Antibody Fv designs against an HTH cro/C1-type domain-containing protein

The target is an HTH cro/C1-type domain-containing protein from the Bacillus cereus group.

Target sequence: MEKGSSRFRRDTWMKLIALGGSEDEFEVAYARVIGTLVRYRIEKELTQSELAERSGLSVTTISNIESLHSVPSLKNYLKYVRGLDVEFGFRKRG

Starting design, numbered sequentially along each chain: VH: DVQLQESGPGLVKPSQSLSLTCSVTGYSNSRYTLESWIRQFPGNKLEWMGYINYKGGTLFNPSLKSRFSITRDTSKNQFFLKLNSVTTEDTATYYCTRLAVVLPDKTFWGQGTSVTVSS VL: DIQLTQTTSSLSASLGDRVTISCRASQDVYNDLNWYQQKPDGTVKLLIYYAKHLASGVPSRFTASGSGRDYSLAISNLEQEDIATYFCQQDSSLSWTFGGGTKLEIK

The two are predicted to dock like this:
Amino acid sequence: MEKGSSRFRRDTWMKLIALGGSEDEFEVAYARVIGTLVRYRIEKELTQSELAERSGLSVTTISNIESLHSVPSLKNYLKYVRGLDVEFGFRKRG
Amino acid sequence: DVQLQESGPGLVKPSQSLSLTCSVTGYSNSRYTLESWIRQFPGNKLEWMGYINYKGGTLFNPSLKSRFSITRDTSKNQFFLKLNSVTTEDTATYYCTRLAVVLPDKTFWGQGTSVTVSS
Amino acid sequence: DIQLTQTTSSLSASLGDRVTISCRASQDVYNDLNWYQQKPDGTVKLLIYYAKHLASGVPSRFTASGSGRDYSLAISNLEQEDIATYFCQQDSSLSWTFGGGTKLEIK
């Protein structure tokens, strides 16, 4: 269960693109990733505090990630994703 | 805390221009937030007018004619609505808003300012 | 544009009652449906986001449900402070649209 319109808030990410707000395509892509993960947390009915407990991260760290205030280390990103029970993987281009 | 406050004239004559200011306190301009104007007509109908982003990029309600503009002054943490050639149909309460693009529960509204268009 | 219809424009109820307000979208909004409370003084407050989730500081007597095109807001154990107009709003497209509102009065 990984692809579907309900997994991605199309209009949130499209607003960033449509408004031409960033010349940095990677910042837009990053905001899309975090926005998707925030949606998963909300759909699971988890608070930031509960996710912090599940992830082994501070509530402040969760809040900074989700507000896009800071970009976490890869290790902290993996803890965050793990706390959401989301699988992270790679696919080789074909 | 984010606070928004609208200001401008309460009465405007037909064919004149309406200019409104929204002053934002408690938060600085960010690439991950959007500001907007919403108006409420007599009879309670709400109409979203458009967005403005941190760089001044805009997206307007496609059902509205190009009679207005949304601009900003980031040095003063303000954004503006200018509506040209007003008619009595532009009589409404005007609200400014601010939302976080990835946090859906972080949407803030001003208190609203009443504008009457009358001769 | 996505149209939102609140068929009940006005609703009268007693303190302690439970009321339900409906909102129907012209197309699927994928749970990007919010509920707002507008007090008589014009103050607007987010109550519900993503179809069912309570905004911060909103009493638990407010609940919401729905999916697809059909959404509802329920208010149980009505209190005097609940006198307001309630709007649904969609954020599924690039533009916001709002329902026509339902005015709640306490008799």

Every structure and binding effect here is a computational prediction, not a measurement.

Problem: What happens in trial 1, with heavy V102->L and P104->Y, and light Y30->A and Y50->E?

Solution: The variant scores below the starting design, which remains the running best. Originally, heavy V102 and P104 in CDR-H3 rest against target G35, L68 and I42, and light Y50 against target R39. The variant has no reliable pose, so crowding by the larger CDR-H3 side chains is only a guess.

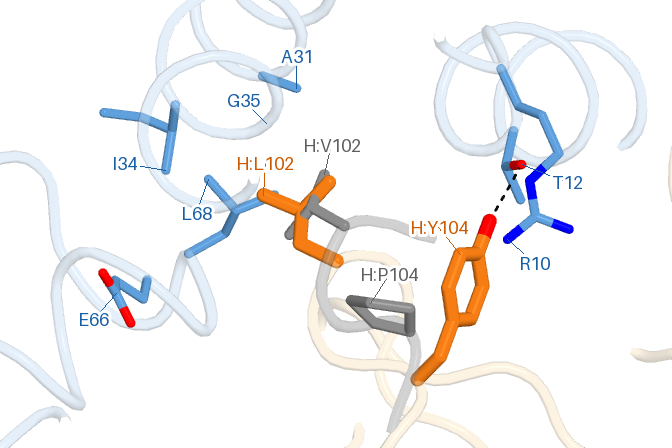
Heavy V102->L and P104->Y near target G35 and L68, with old side chains gray, new ones orange and target residues blue. Here and below, any dashes link polar atoms that lie close in one sampled model; the discussion ignores those that don't recur across predictions.

Problem: How does trial 2 fare, with heavy A100->H and light D32->Y, L94->W and W96->E?

Solution: These swaps are predicted to stabilize the complex and give the new running best. Heavy H100 hydrogen-bonds to the target's S67 backbone, which alanine's side chain cannot do. In CDR-L1, light Y32 lies against target R10, where aspartate only grazed nearby arginines. The pose shifts: light 94 leaves target M14 and K15, light E96 makes no lasting contact, and light D91 loses its salt bridge to target K15. The new contacts may outweigh these losses.

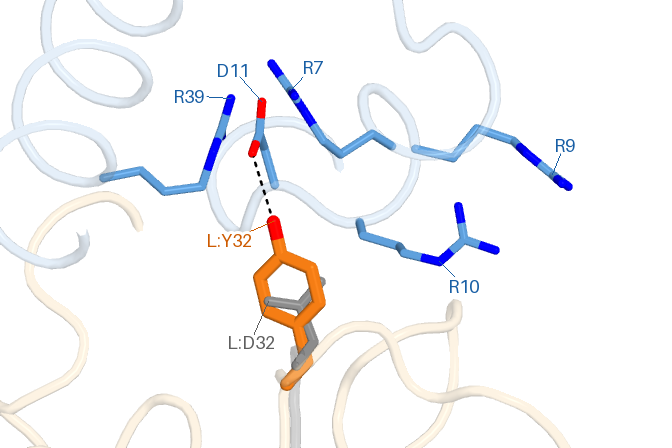
Light D32->Y near target R9, R10 and R39.

Problem: Trial 3 combines heavy Y51->F, V102->A and L103->V with light Y32->G. What follows?

Solution: It scores far below the running best and cannot be placed with confidence. Heavy V102 and L103 had covered target I34, V38 and E66 to L68. Shortening both, while removing the light Y32 ring, plausibly leaves too little surface to pack.

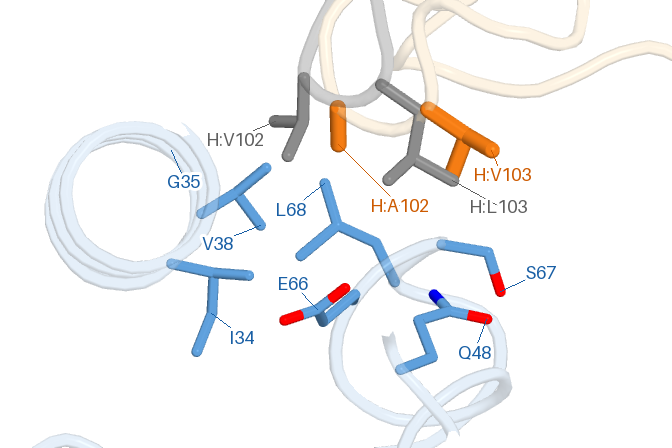
Heavy V102->A and L103->V, overlaid on the earlier pose, near target V38 and L68.

Problem: What do heavy V102->T and T107->I, with light D91->T and S92->W, do in trial 4?

Solution: They score above the running best and are all carried forward. Threonine is about valine's size but has a hydroxyl, and heavy T102 keeps target I34, G35 and L68, gives up V38 and gains a hydrogen bond to the E66 backbone. In CDR-L3, light T91 now meets target R10, and light W92 reaches target R7 and R9, whose flat charged groups suit an aromatic ring. Heavy I107 has no consistent contact. The pose also moves, and no single swap can take the credit.

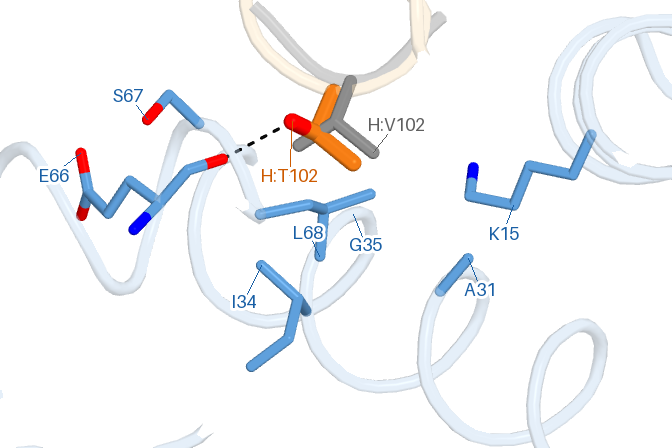
Heavy V102->T near target I34, G35, E66 and L68.

Problem: Trial 5 makes light Y32->W and H53->M. How does it compare?

Solution: The pair is predicted to stabilize the complex, and this becomes the running best. Light Y32 had been only brushing the target, whereas the broader W32 ring sits against target D11 and R39. In CDR-L2, light M53 covers target I42 and E45 as histidine did. Heavy K55 and V101 also gain hydrogen bonds involving target G21 and K15, respectively, so the benefit may be spread across the interface.

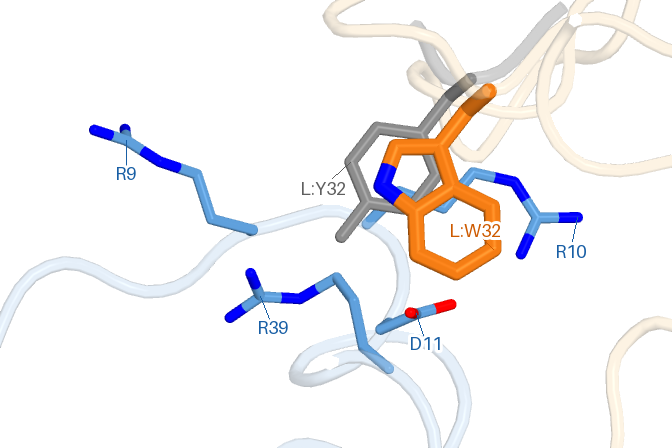
Light Y32->W near target D11 and R39.

Problem: What is the effect in trial 6 of heavy T33->I and V101->S, with light W32->T and Y49->D?

Solution: The design scores far below the running best, with no dependable pose. Heavy V101 had packed against target M14 and K15, light W32 against target D11 and R39, and framework light Y49 against target I42. Small polar replacements probably cover these surfaces poorly.

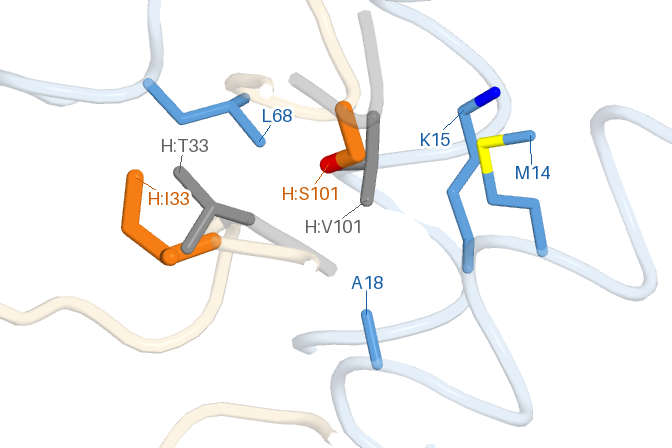
Heavy V101->S and T33->I, overlaid on the earlier pose, near target M14, K15 and A18.

Problem: How do heavy L34->I and light M53->F perform in trial 7?

Solution: They are predicted to destabilize the complex relative to the running best. In CDR-H1, heavy 34 trades target M14, I17 and A18 for K15 and L19, and heavy K55 loses target G21. Light F53 keeps methionine's partners. Isoleucine branches closer to the backbone than leucine and may fit this helix less well.

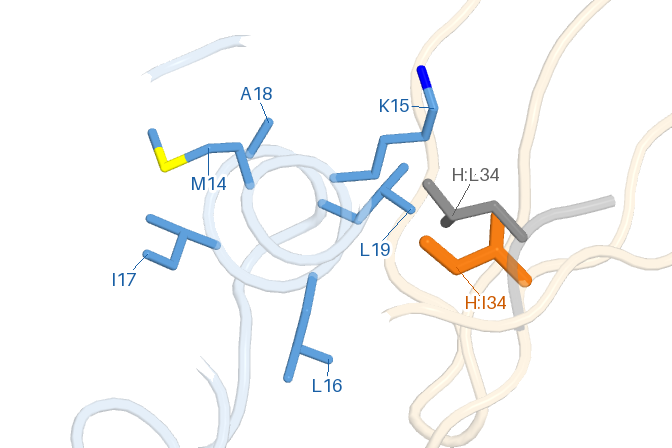
Heavy L34->I beside target M14 to L19.

Problem: Trial 8 introduces heavy L34->H and Y51->A, and light Y50->K and T91->S. What is the result?

Solution: A large destabilization is predicted against the running best, and the pose shifts. Heavy H34 leaves leucine's nonpolar patch for target L19. Light Y50 had spanned target R39, I42 and E43, hydrogen-bonding to E43, but lysine retains only I42. A positive charge apparently does not replace that ring and hydroxyl.

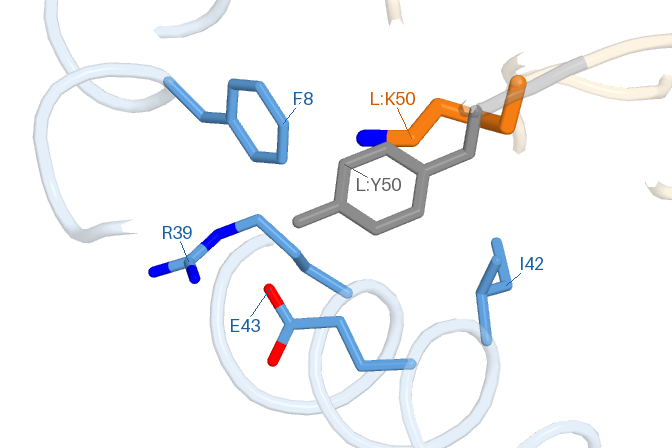
Light Y50->K near target R39, I42 and E43.

Problem: Where does trial 9 land, with heavy L59->V, L99->G, V101->G and T102->V?

Solution: It lands far below the running best. Heavy 59 loses target I17, and the two glycines give up target M14, leaving that nonpolar patch poorly covered in a shifted pose. Heavy V102 regains target V38 but loses the hydrogen bond to the E66 backbone. The stripped packing is a likely cause.

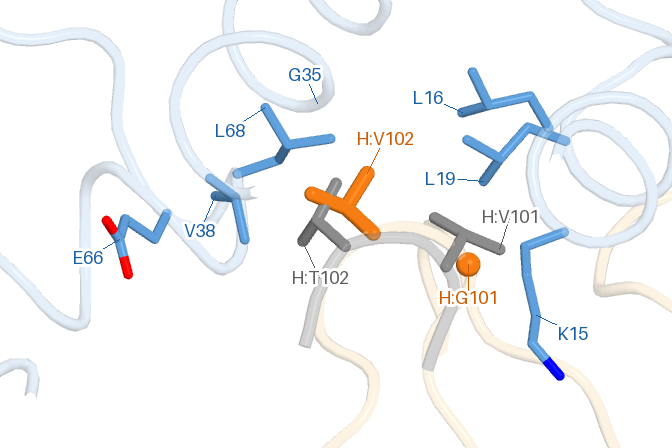
Heavy T102->V and V101->G near target K15, L16, V38 and E66.

Problem: What comes of heavy L34->I and Y54->L, with light Y50->F and W92->Y, in trial 10?

Solution: This set scores below the running best. Heavy I34 holds only target I17, again losing M14 and A18, and heavy 54 loses its faint contacts. Light F50 keeps tyrosine's packing but has no hydroxyl for target E43, while light 92 moves from target R9 to F8 and R10. Even conservative swaps can remove specific contacts.

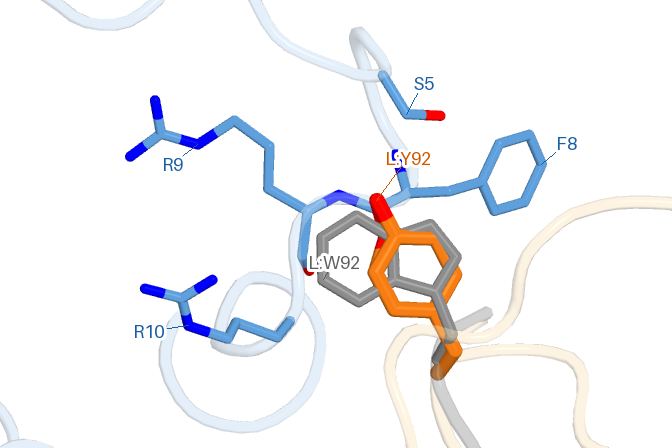
Light W92->Y near target F8, R9 and R10.

Problem: Trial 11 joins heavy Y32->D and T102->V to light M53->V and S93->N. How does it score?

Solution: The prediction is a less stable complex than the running best. Heavy Y32 had touched target L19 and L68 and hydrogen-bonded to E27. Aspartate keeps only L68, and its charge is a poor match for that glutamate. Heavy V102 again lacks the hydrogen bond, and the shorter light V53 hardly reaches target I42.

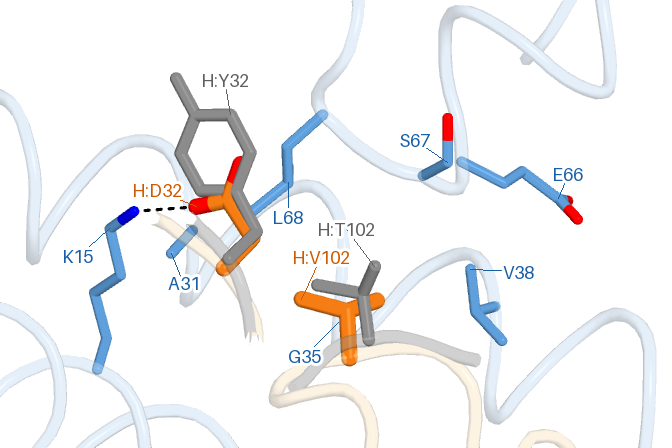
Heavy T102->V and Y32->D near target V38, E66 and L68.

Problem: What do heavy Y54->H and K55->E, with light T91->D and S93->P, bring in trial 12?

Solution: Together they are predicted to destabilize the complex compared with the running best. In CDR-H2, heavy K55 had a salt bridge to target E23 and a hydrogen bond to the G21 backbone. Glutamate loses both and may be repelled by E23. The other new residues make faint contacts at most, and heavy L34, L99 and V101 all lose target M14.

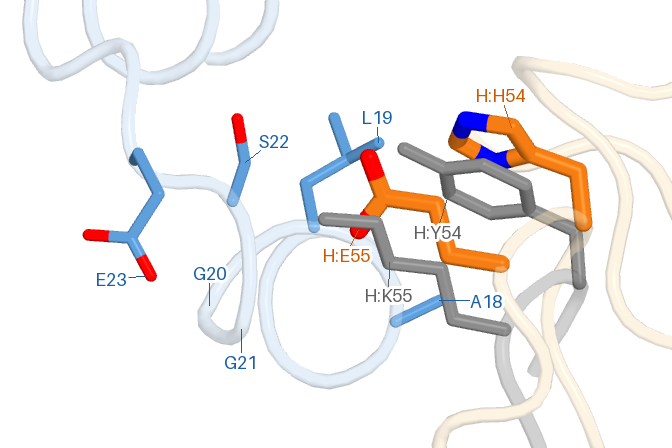
Heavy K55->E and Y54->H near target G21, S22 and E23.

Problem: In trial 13, how do heavy L103->H and light T91->S, S93->D and W94->Y fare?

Solution: They score far below the running best and yield no trustworthy pose. The three light positions had little or no target contact, whereas heavy L103 nestled against target V38, E66 and S67. That makes the polar histidine ring a suspect, though it is not tested alone.

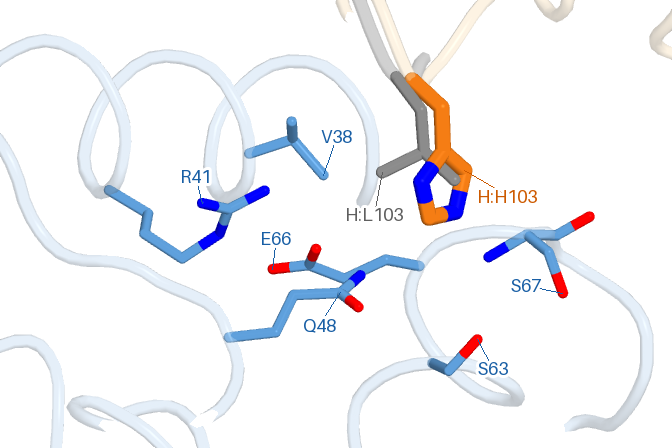
Heavy L103->H near target V38, E66 and S67.

Problem: What happens with heavy Y32->F, H100->G and V101->G, plus light M53->F, in trial 14?

Solution: The swaps are predicted to destabilize the complex greatly relative to the running best, and the pose is unresolved. They remove the side chains that met target S67, M14 and K15, along with the hydroxyl facing target E27. Adjacent glycines may also make CDR-H3 too flexible.

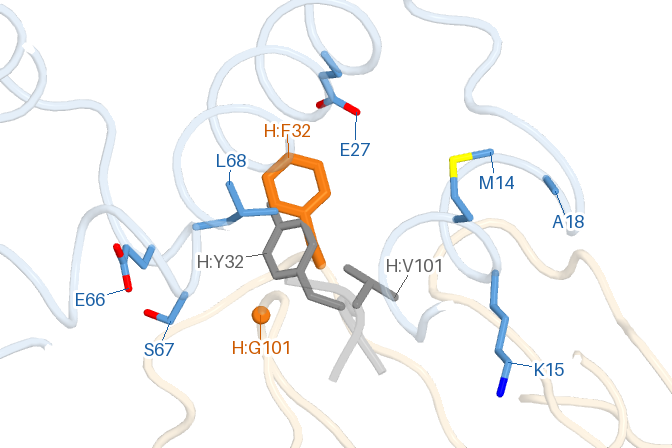
Heavy Y32->F and V101->G near target M14, K15 and E27.

Problem: Trial 15 pairs heavy T102->M with light Y50->D. What is the outcome?

Solution: It scores far below the running best, without a credible pose. Methionine may be too long for threonine's spot against target I34, G35 and L68, and aspartate replaces the tyrosine bonded to target E43 with a like charge. Either could be responsible.

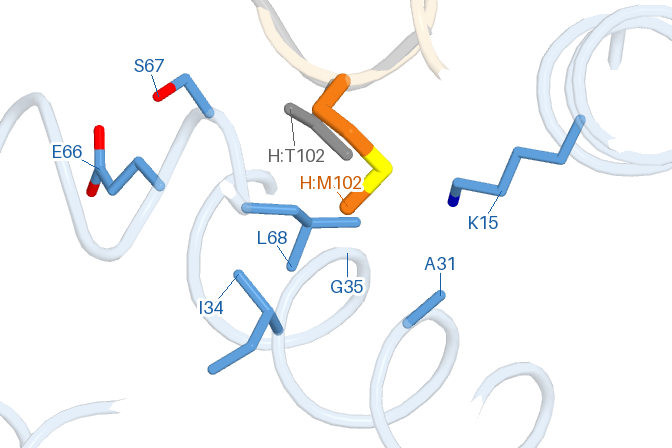
Heavy T102->M near target I34, G35 and L68.

Problem: How does trial 16 compare, with heavy Y32->F and T102->V?

Solution: This pair falls far below the running best. Most packing at both positions survives, but the hydrogen bonds to target E27 and the E66 backbone vanish, as do those of heavy K55 and V101. The two hydroxyls may help align the interface. The contacts do not explain why the drop exceeds that in trial 11.

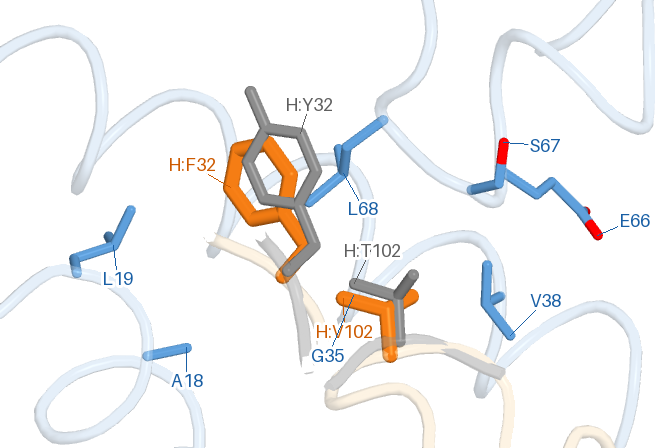
Heavy T102->V and Y32->F near target L19, E66 and L68.

Problem: What do heavy L34->A, L59->F and L103->F, with light W92->L, do in trial 17?

Solution: They are predicted to destabilize the complex sharply against the running best, leaving the pose uncertain. The three leucines had fitted against target M14, I17, A18 and V38, and the tryptophan against target R9. The replacements are all nonpolar, which suggests that size and shape matter too.

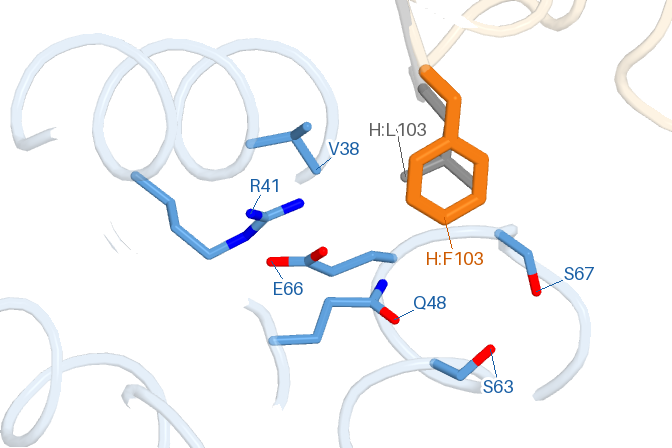
Heavy L103->F near target V38, E66 and S67.

The overall best is the trial 5 design, which scores far above the start and has a confidently predicted interface. It carries heavy A100->H, V102->T and T107->I, and light D32->W, H53->M, D91->T, S92->W, L94->W and W96->E.

Final design: VH: DVQLQESGPGLVKPSQSLSLTCSVTGYSNSRYTLESWIRQFPGNKLEWMGYINYKGGTLFNPSLKSRFSITRDTSKNQFFLKLNSVTTEDTATYYCTRLHVTLPDKIFWGQGTSVTVSS VL: DIQLTQTTSSLSASLGDRVTISCRASQDVYNWLNWYQQKPDGTVKLLIYYAKMLASGVPSRFTASGSGRDYSLAISNLEQEDIATYFCQQTWSWSETFGGGTKLEIK

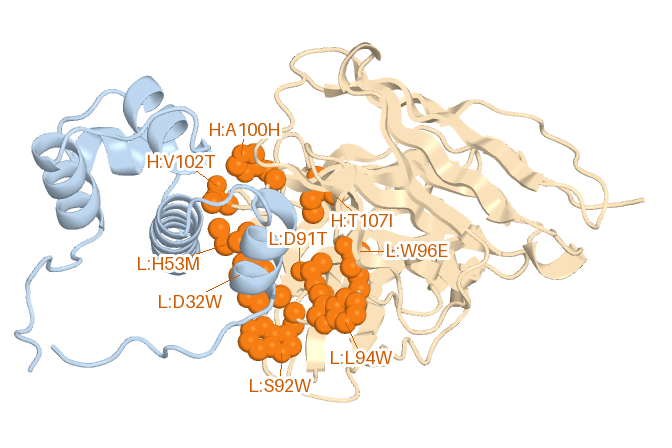
The whole final complex, with the target pale blue, the binder pale orange and side chains that differ from the start as orange spheres.

What does this target want? Although every swap comes in a group, the predictions favor medium-sized aliphatic side chains on its helices: heavy L34, L59, L99 and V101 over target M14 to A18, and heavy L103 at target V38. Around target E66 to L68, they favor hydrogen bonds to the backbone from heavy H100 and the compact heavy T102.

They also favor broad aromatic rings, light W32 and W92, at target R39 and R9, with heavy P104 and light Y49 and M53 covering target I42. The target's glutamates are matched by hydroxyls or positive charges: heavy Y32 and R31 at E27, heavy K55 at E23, light Y50 at E43 and light K52 at E45. The predictions argue against shrinking CDR-H3 side chains, adding bulk at heavy 102 to 104, removing those hydroxyls, or placing acidic residues opposite the glutamates.